# Editing an antibody Fv against NADH-quinone oxidoreductase subunit C

The target was subunit C of NADH-quinone oxidoreductase from Geobacteraceae, a component of respiratory complex I.

Target sequence: MAYNTIQTELQGLFERSWDSFRMLVLELPAENLLPLVTRLKNDLGFNLFLDVTAVDYPAREPRFDVVYHFYSVSHNKRVRLKVPVSEAEPTVPTLTGLYGSANFMEREVHEMYGIKFAGNPDLRPILLYEGFVGHPLRKDYPIDQEQPLVDYRK

Starting Fv: VH: EVQLVESGGGLVQPGGSLRLSCAASGYTFGEDEMNWVRQAPGKGLEWVGDISWDDPFPNYNQNFKDRFTISRDKSKNTAYLQMNSLRAEDTAVYYCAREIEIEYYNPVMQYWGQGTLVTVSS VL: DIQMTQSPSSLSASVGDRVTITCRASESIGDSFGDKVNWFQQKPGKAPKLLIYSASKLYSGVPSRFSGSGSGTDFTLTISSLQPEDFATYYCHQDSIDSVAFGQGTKVEIK

The site comprised the target's N-terminus (M1 to N4), a strand-loop-strand stretch (R16 to V25), and further strand residues including L50, Y71, N76, K77, R78, R80 and K82. Binder residues are marked VH or VL and numbered sequentially along each chain. All structures and outcomes were computed, and none was checked by experiment.

## VL F33V, D95N, I97L and V100S

Relative to the start, VL F33V, D95N, I97L and V100S weakened the predicted interaction. They shrank a CDR-L1 side chain and reworked CDR-L3, but neither Fv could be placed reliably on the target, so contacts offered no explanation.

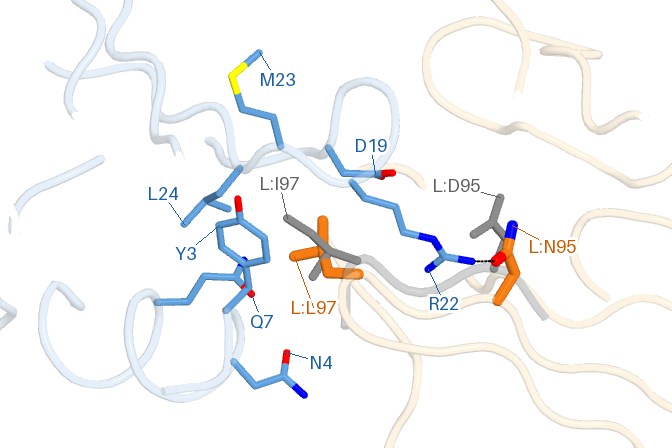
VL I97L and D95N near target Y3, D19, R22 and L24, with old side chains gray, new ones orange and target residues blue. These views use one predicted model apiece and draw its polar contacts as dashes; only those that persist from model to model count as bonds in the text.

## VH D50E and Y105W

VH D50E and Y105W made predicted binding weaker. Both enlarged a side chain, in CDR-H2 and CDR-H3 respectively. The pose remained uncertain, leaving the cause unknown.

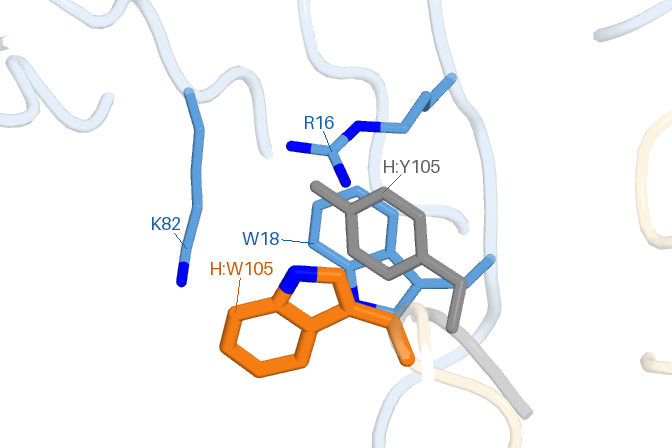
VH Y105W near target R16, W18 and K82, with the old binder laid onto the new pose.

## VL F33V and S96T

When VL F33V and S96T were modeled, the complex was destabilized. Both introduced branched side chains, in CDR-L1 and CDR-L3, but there were still no dependable contacts to interpret.

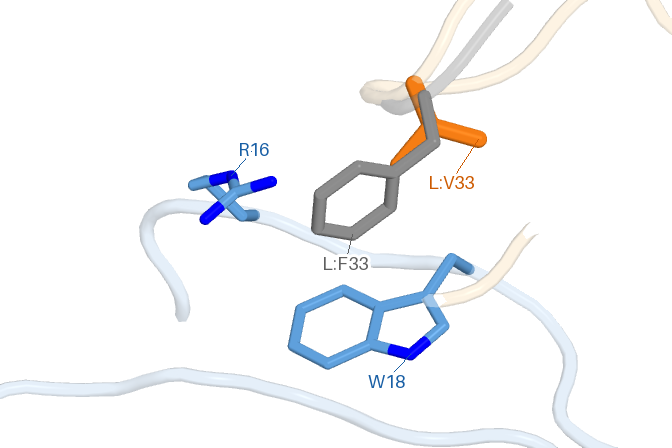
VL F33V near target R16 and W18.

## VH D55F

Upon VH D55F, the complex was predicted to form more readily, and this became the best design so far. The Fv now had a defined pose, with the new CDR-H2 ring against target Y71 and R78. A tyrosine ring and an arginine's flat guanidinium group both make good stacking partners, which probably suited phenylalanine better than a small, strongly hydrated aspartate.

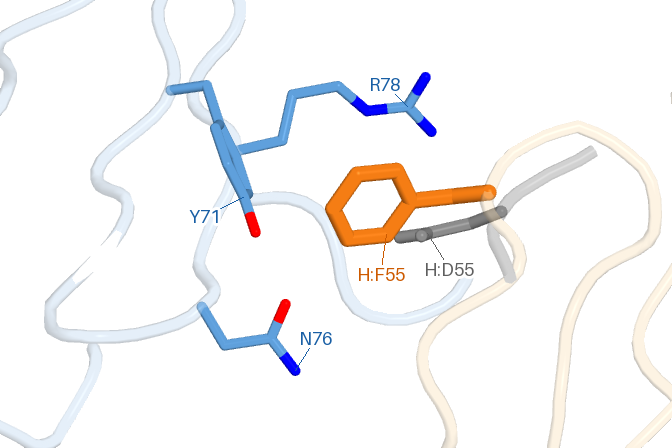
VH D55F with target Y71, N76 and R78.

## VH D50S

Relative to the best design so far, VH D50S left the predicted interaction about as strong and was not kept. Serine gave up this CDR-H2 position's salt bridge to target R22. However, VH E33 formed one instead, while VH N35 hydrogen-bonded to the arginine and VH W47 lay against it. These neighbors seemingly compensated.

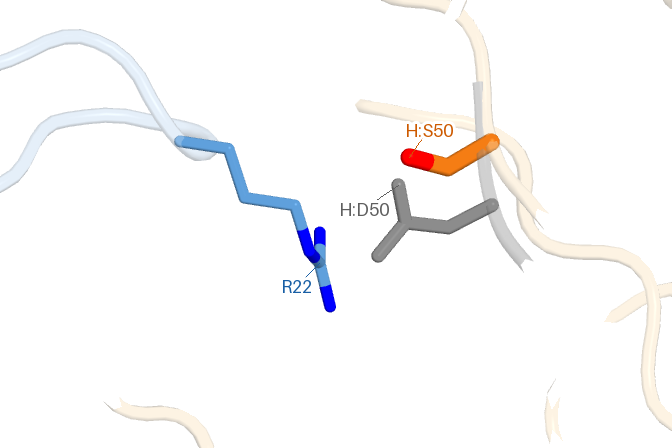
VH D50S with target R22.

## VH Y104E with VL D95N, I97L and D98E

VH Y104E with VL D95N, I97L and D98E made predicted binding about the same, and the set was dropped. VH 104 made no lasting contact either way. In CDR-L3, VL N95 relieved a like-charge approach to target D19 but reduced a salt bridge with target R22 to a hydrogen bond. VL L97 reached more of the target, and VL E98 traded hydrogen bonds with target N4 for a salt bridge to target K77. Gains and losses may have canceled.

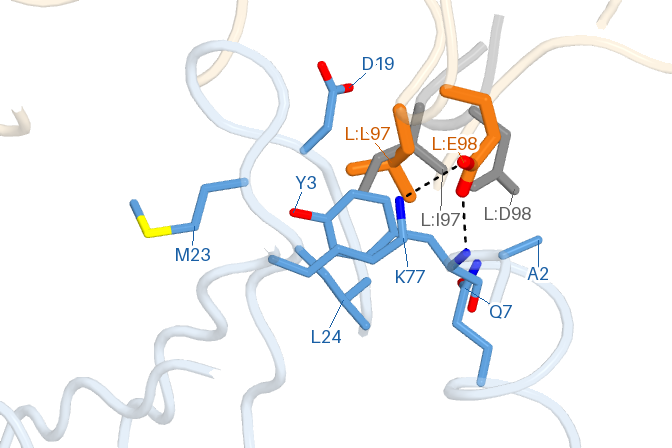
VL I97L and D98E with target A2, Y3, D19, M23, L24 and K77.

## VH F55Y

When VH F55Y was modeled, the complex was destabilized, and the Fv lost its defined pose. Tyrosine adds only a hydroxyl, so the spot beside target Y71 and R78 may have lacked room or a hydrogen-bond partner for it.

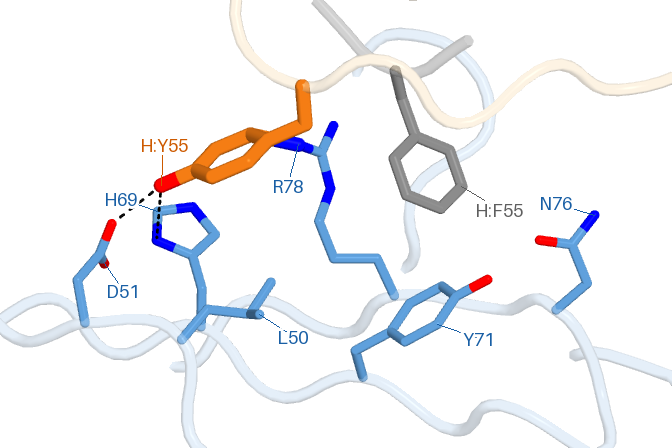
VH F55Y with target L50, Y71, N76 and R78.

## VH E33F, F55Y and F57Y with VL D98E

Upon VH E33F, F55Y and F57Y with VL D98E, the complex was predicted to form far less readily, with no reliable pose. The original residues had touched target F21, Y71, R78, N76 and the N-terminus. VH F55Y had already hurt alone, and the larger drop suggested further harm from the other edits.

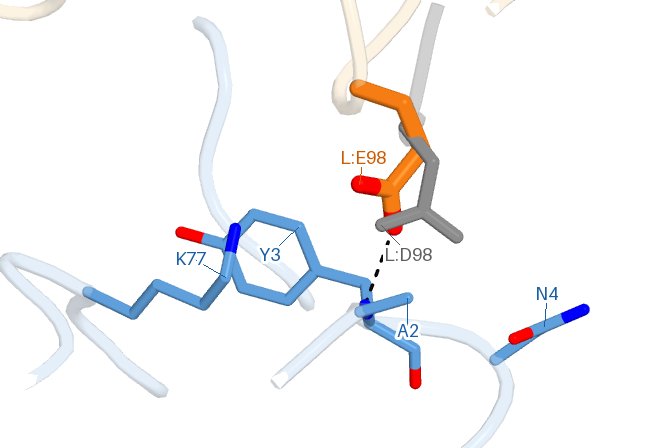
VL D98E near target A2, Y3, N4 and K77.

## VH P58G and VL S32R

Relative to the best design so far, VH P58G and VL S32R made the predicted interaction neither stronger nor weaker, and were set aside. The CDR-H2 glycine gained a backbone hydrogen bond to target N76. In CDR-L1, serine had lain against target R16 and hydrogen-bonded to the target S17 backbone, whereas arginine only grazed S17. One change may have offset the other.

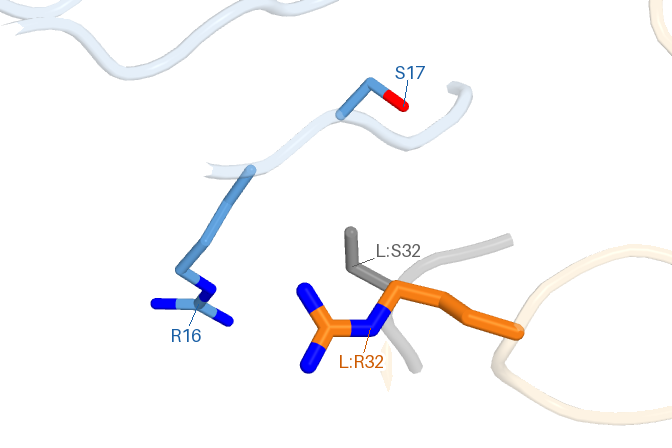
VL S32R with target R16 and S17.

## VH E33L and VL I97L

VH E33L and VL I97L made predicted binding stronger, and both were carried forward. In CDR-H1, leucine kept glutamate's contact with target F21 and added target R22. In CDR-L3, leucine added target R22 and M23 to existing contacts with target Y3, D19 and L24. Broader nonpolar contact around the target loop plausibly helped, though neither edit was tested alone.

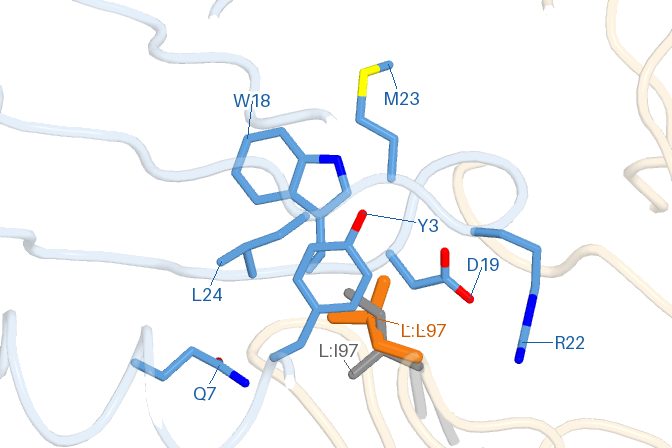
VL I97L with target Y3, D19, R22, M23 and L24.

## VH F55E and VL K36R

When VH F55E and VL K36R were modeled, the complex was destabilized. Yet both formed salt bridges: VH E55 with target R78, and VL R36, in CDR-L1, with target D19, which lysine had only brushed. Exposed ion pairs often gain little over contact with water, and these probably could not repay the lost ring packing against target Y71 and R78.

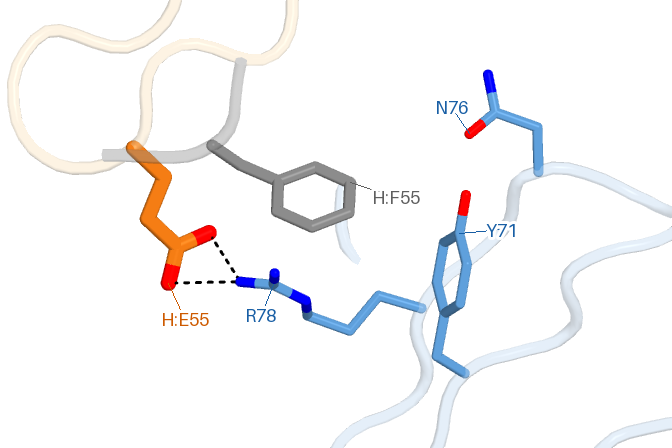
VH F55E with target Y71, N76 and R78.

## VH D32E and L33A

Upon VH D32E and L33A, the complex was predicted to form less readily. The longer VH E32 reached target F21 better, but VH A33 lost leucine's contacts with target F21 and R22. Alanine was probably too short to fill that space.

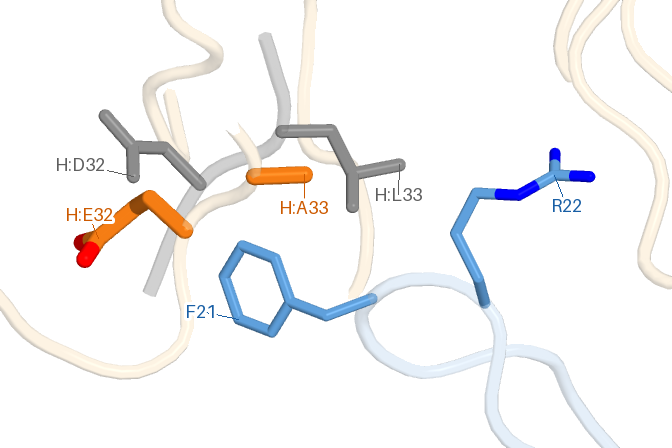
VH L33A and D32E with target F21 and R22.

## VH D32G, L33F, F57Y and N59L

Relative to the best design so far, VH D32G, L33F, F57Y and N59L made the predicted interaction far weaker, and the pose became uncertain. Of the four original residues, only VH L33 had made substantial contact. Both designs with VH F33 fell sharply, hinting that a ring crowded target F21 and R22, although both also carried VH F57Y and other edits.

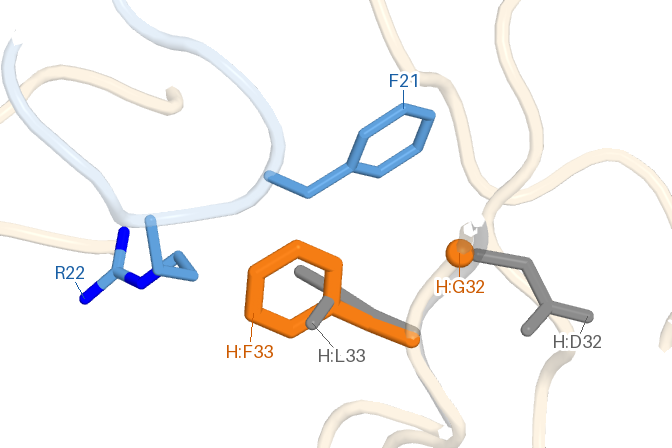
VH L33F and D32G near target F21 and R22, with the variant laid onto the earlier design's pose.

## VH I100V

VH I100V made predicted binding essentially no different and was not adopted here. Both side chains at this CDR-H3 position merely skimmed target F21, so one carbon fewer apparently mattered little.

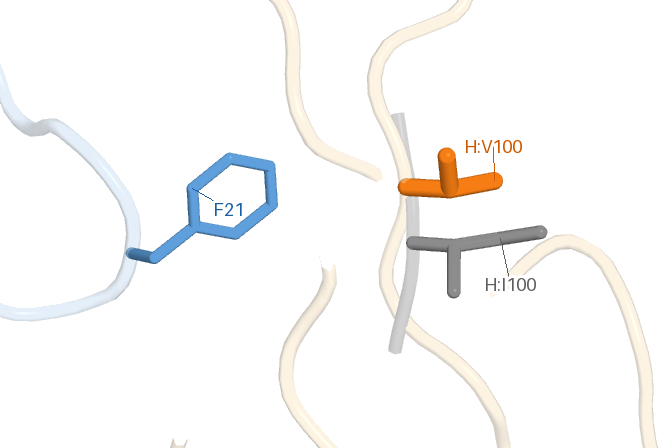
VH I100V with target F21.

## VH F57Y

When VH F57Y was modeled, the complex was largely unaffected, so phenylalanine stayed. Tyrosine sat more firmly against target Y71, without a clear benefit. This tolerance suggested that the edit alone had not caused the two earlier large drops.

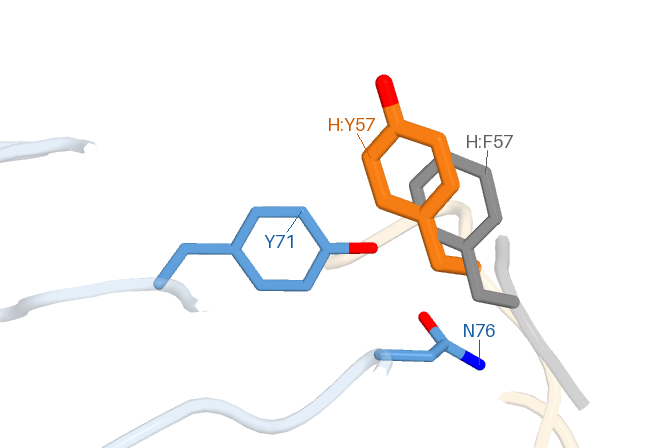
VH F57Y with target Y71 and N76.

## VH I100V with VL D31N, F33L and S96T

Upon VH I100V with VL D31N, F33L and S96T, the complex was predicted to form more readily, and all four were kept. VL N31 and L33 preserved contact with target W18, and VL N31 hydrogen-bonded to target D19 itself, where aspartate had bonded to its backbone. VL T96 lost a backbone hydrogen bond to target R22, but VH N35 and N59 engaged that arginine, and VL D95 no longer crowded target D19. Less acid near D19 plausibly helped. VH I100V had been neutral alone, pointing toward the VL edits without singling one out.

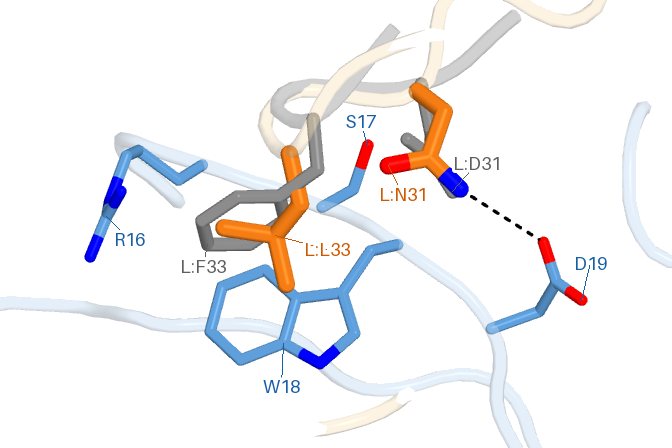
VL D31N and F33L with target R16, S17, W18 and D19.

## What this target wants from a binder

The best design overall combined VH E33L, D55F and I100V with VL D31N, F33L, S96T and I97L. Its predicted binding was far better than the start's, though its interface was modeled with only moderate confidence.

Final Fv: VH: EVQLVESGGGLVQPGGSLRLSCAASGYTFGEDLMNWVRQAPGKGLEWVGDISWDFPFPNYNQNFKDRFTISRDKSKNTAYLQMNSLRAEDTAVYYCAREVEIEYYNPVMQYWGQGTLVTVSS VL: DIQMTQSPSSLSASVGDRVTITCRASESIGNSLGDKVNWFQQKPGKAPKLLIYSASKLYSGVPSRFSGSGSGTDFTLTISSLQPEDFATYYCHQDTLDSVAFGQGTKVEIK

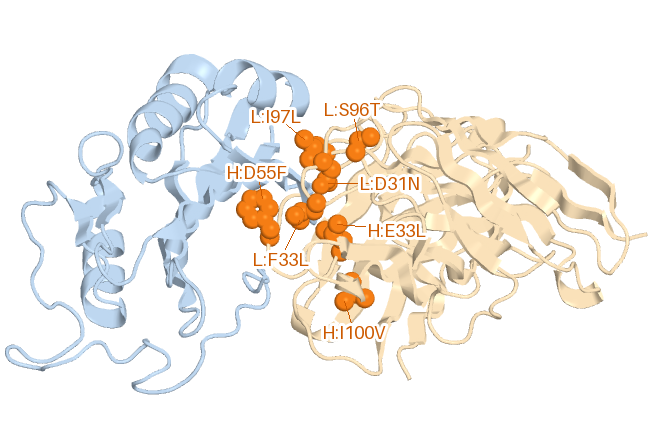
The whole final complex, with the target pale blue, the binder pale orange and side chains that differ from the start as orange spheres.

The predictions most clearly favored phenylalanine at VH 55, against target Y71 and R78. With less certainty, they favored leucine at VH 33, against target F21 and R22, and at VL 97, against target Y3, M23 and L24. Beside target W18 and D19, the preferred combination had a neutral hydrogen-bonding residue at VL 31 and leucine at VL 33.

In the final model, acids at VH D50, VH E99 and VL D95 surrounded target R22, although VH D50 had been replaceable while VH E33 could step in. VL D98 paired with target K77, and VL S32 hydrogen-bonded to the target S17 backbone. VH Y105 spanned target W18, S20, V25 and K82 and hydrogen-bonded to target R80, but was never varied alone.

The predictions argued against tyrosine or an acid at VH 55 and, more tentatively, against alanine or phenylalanine at VH 33. They did not favor trading nonpolar packing for extra salt bridges.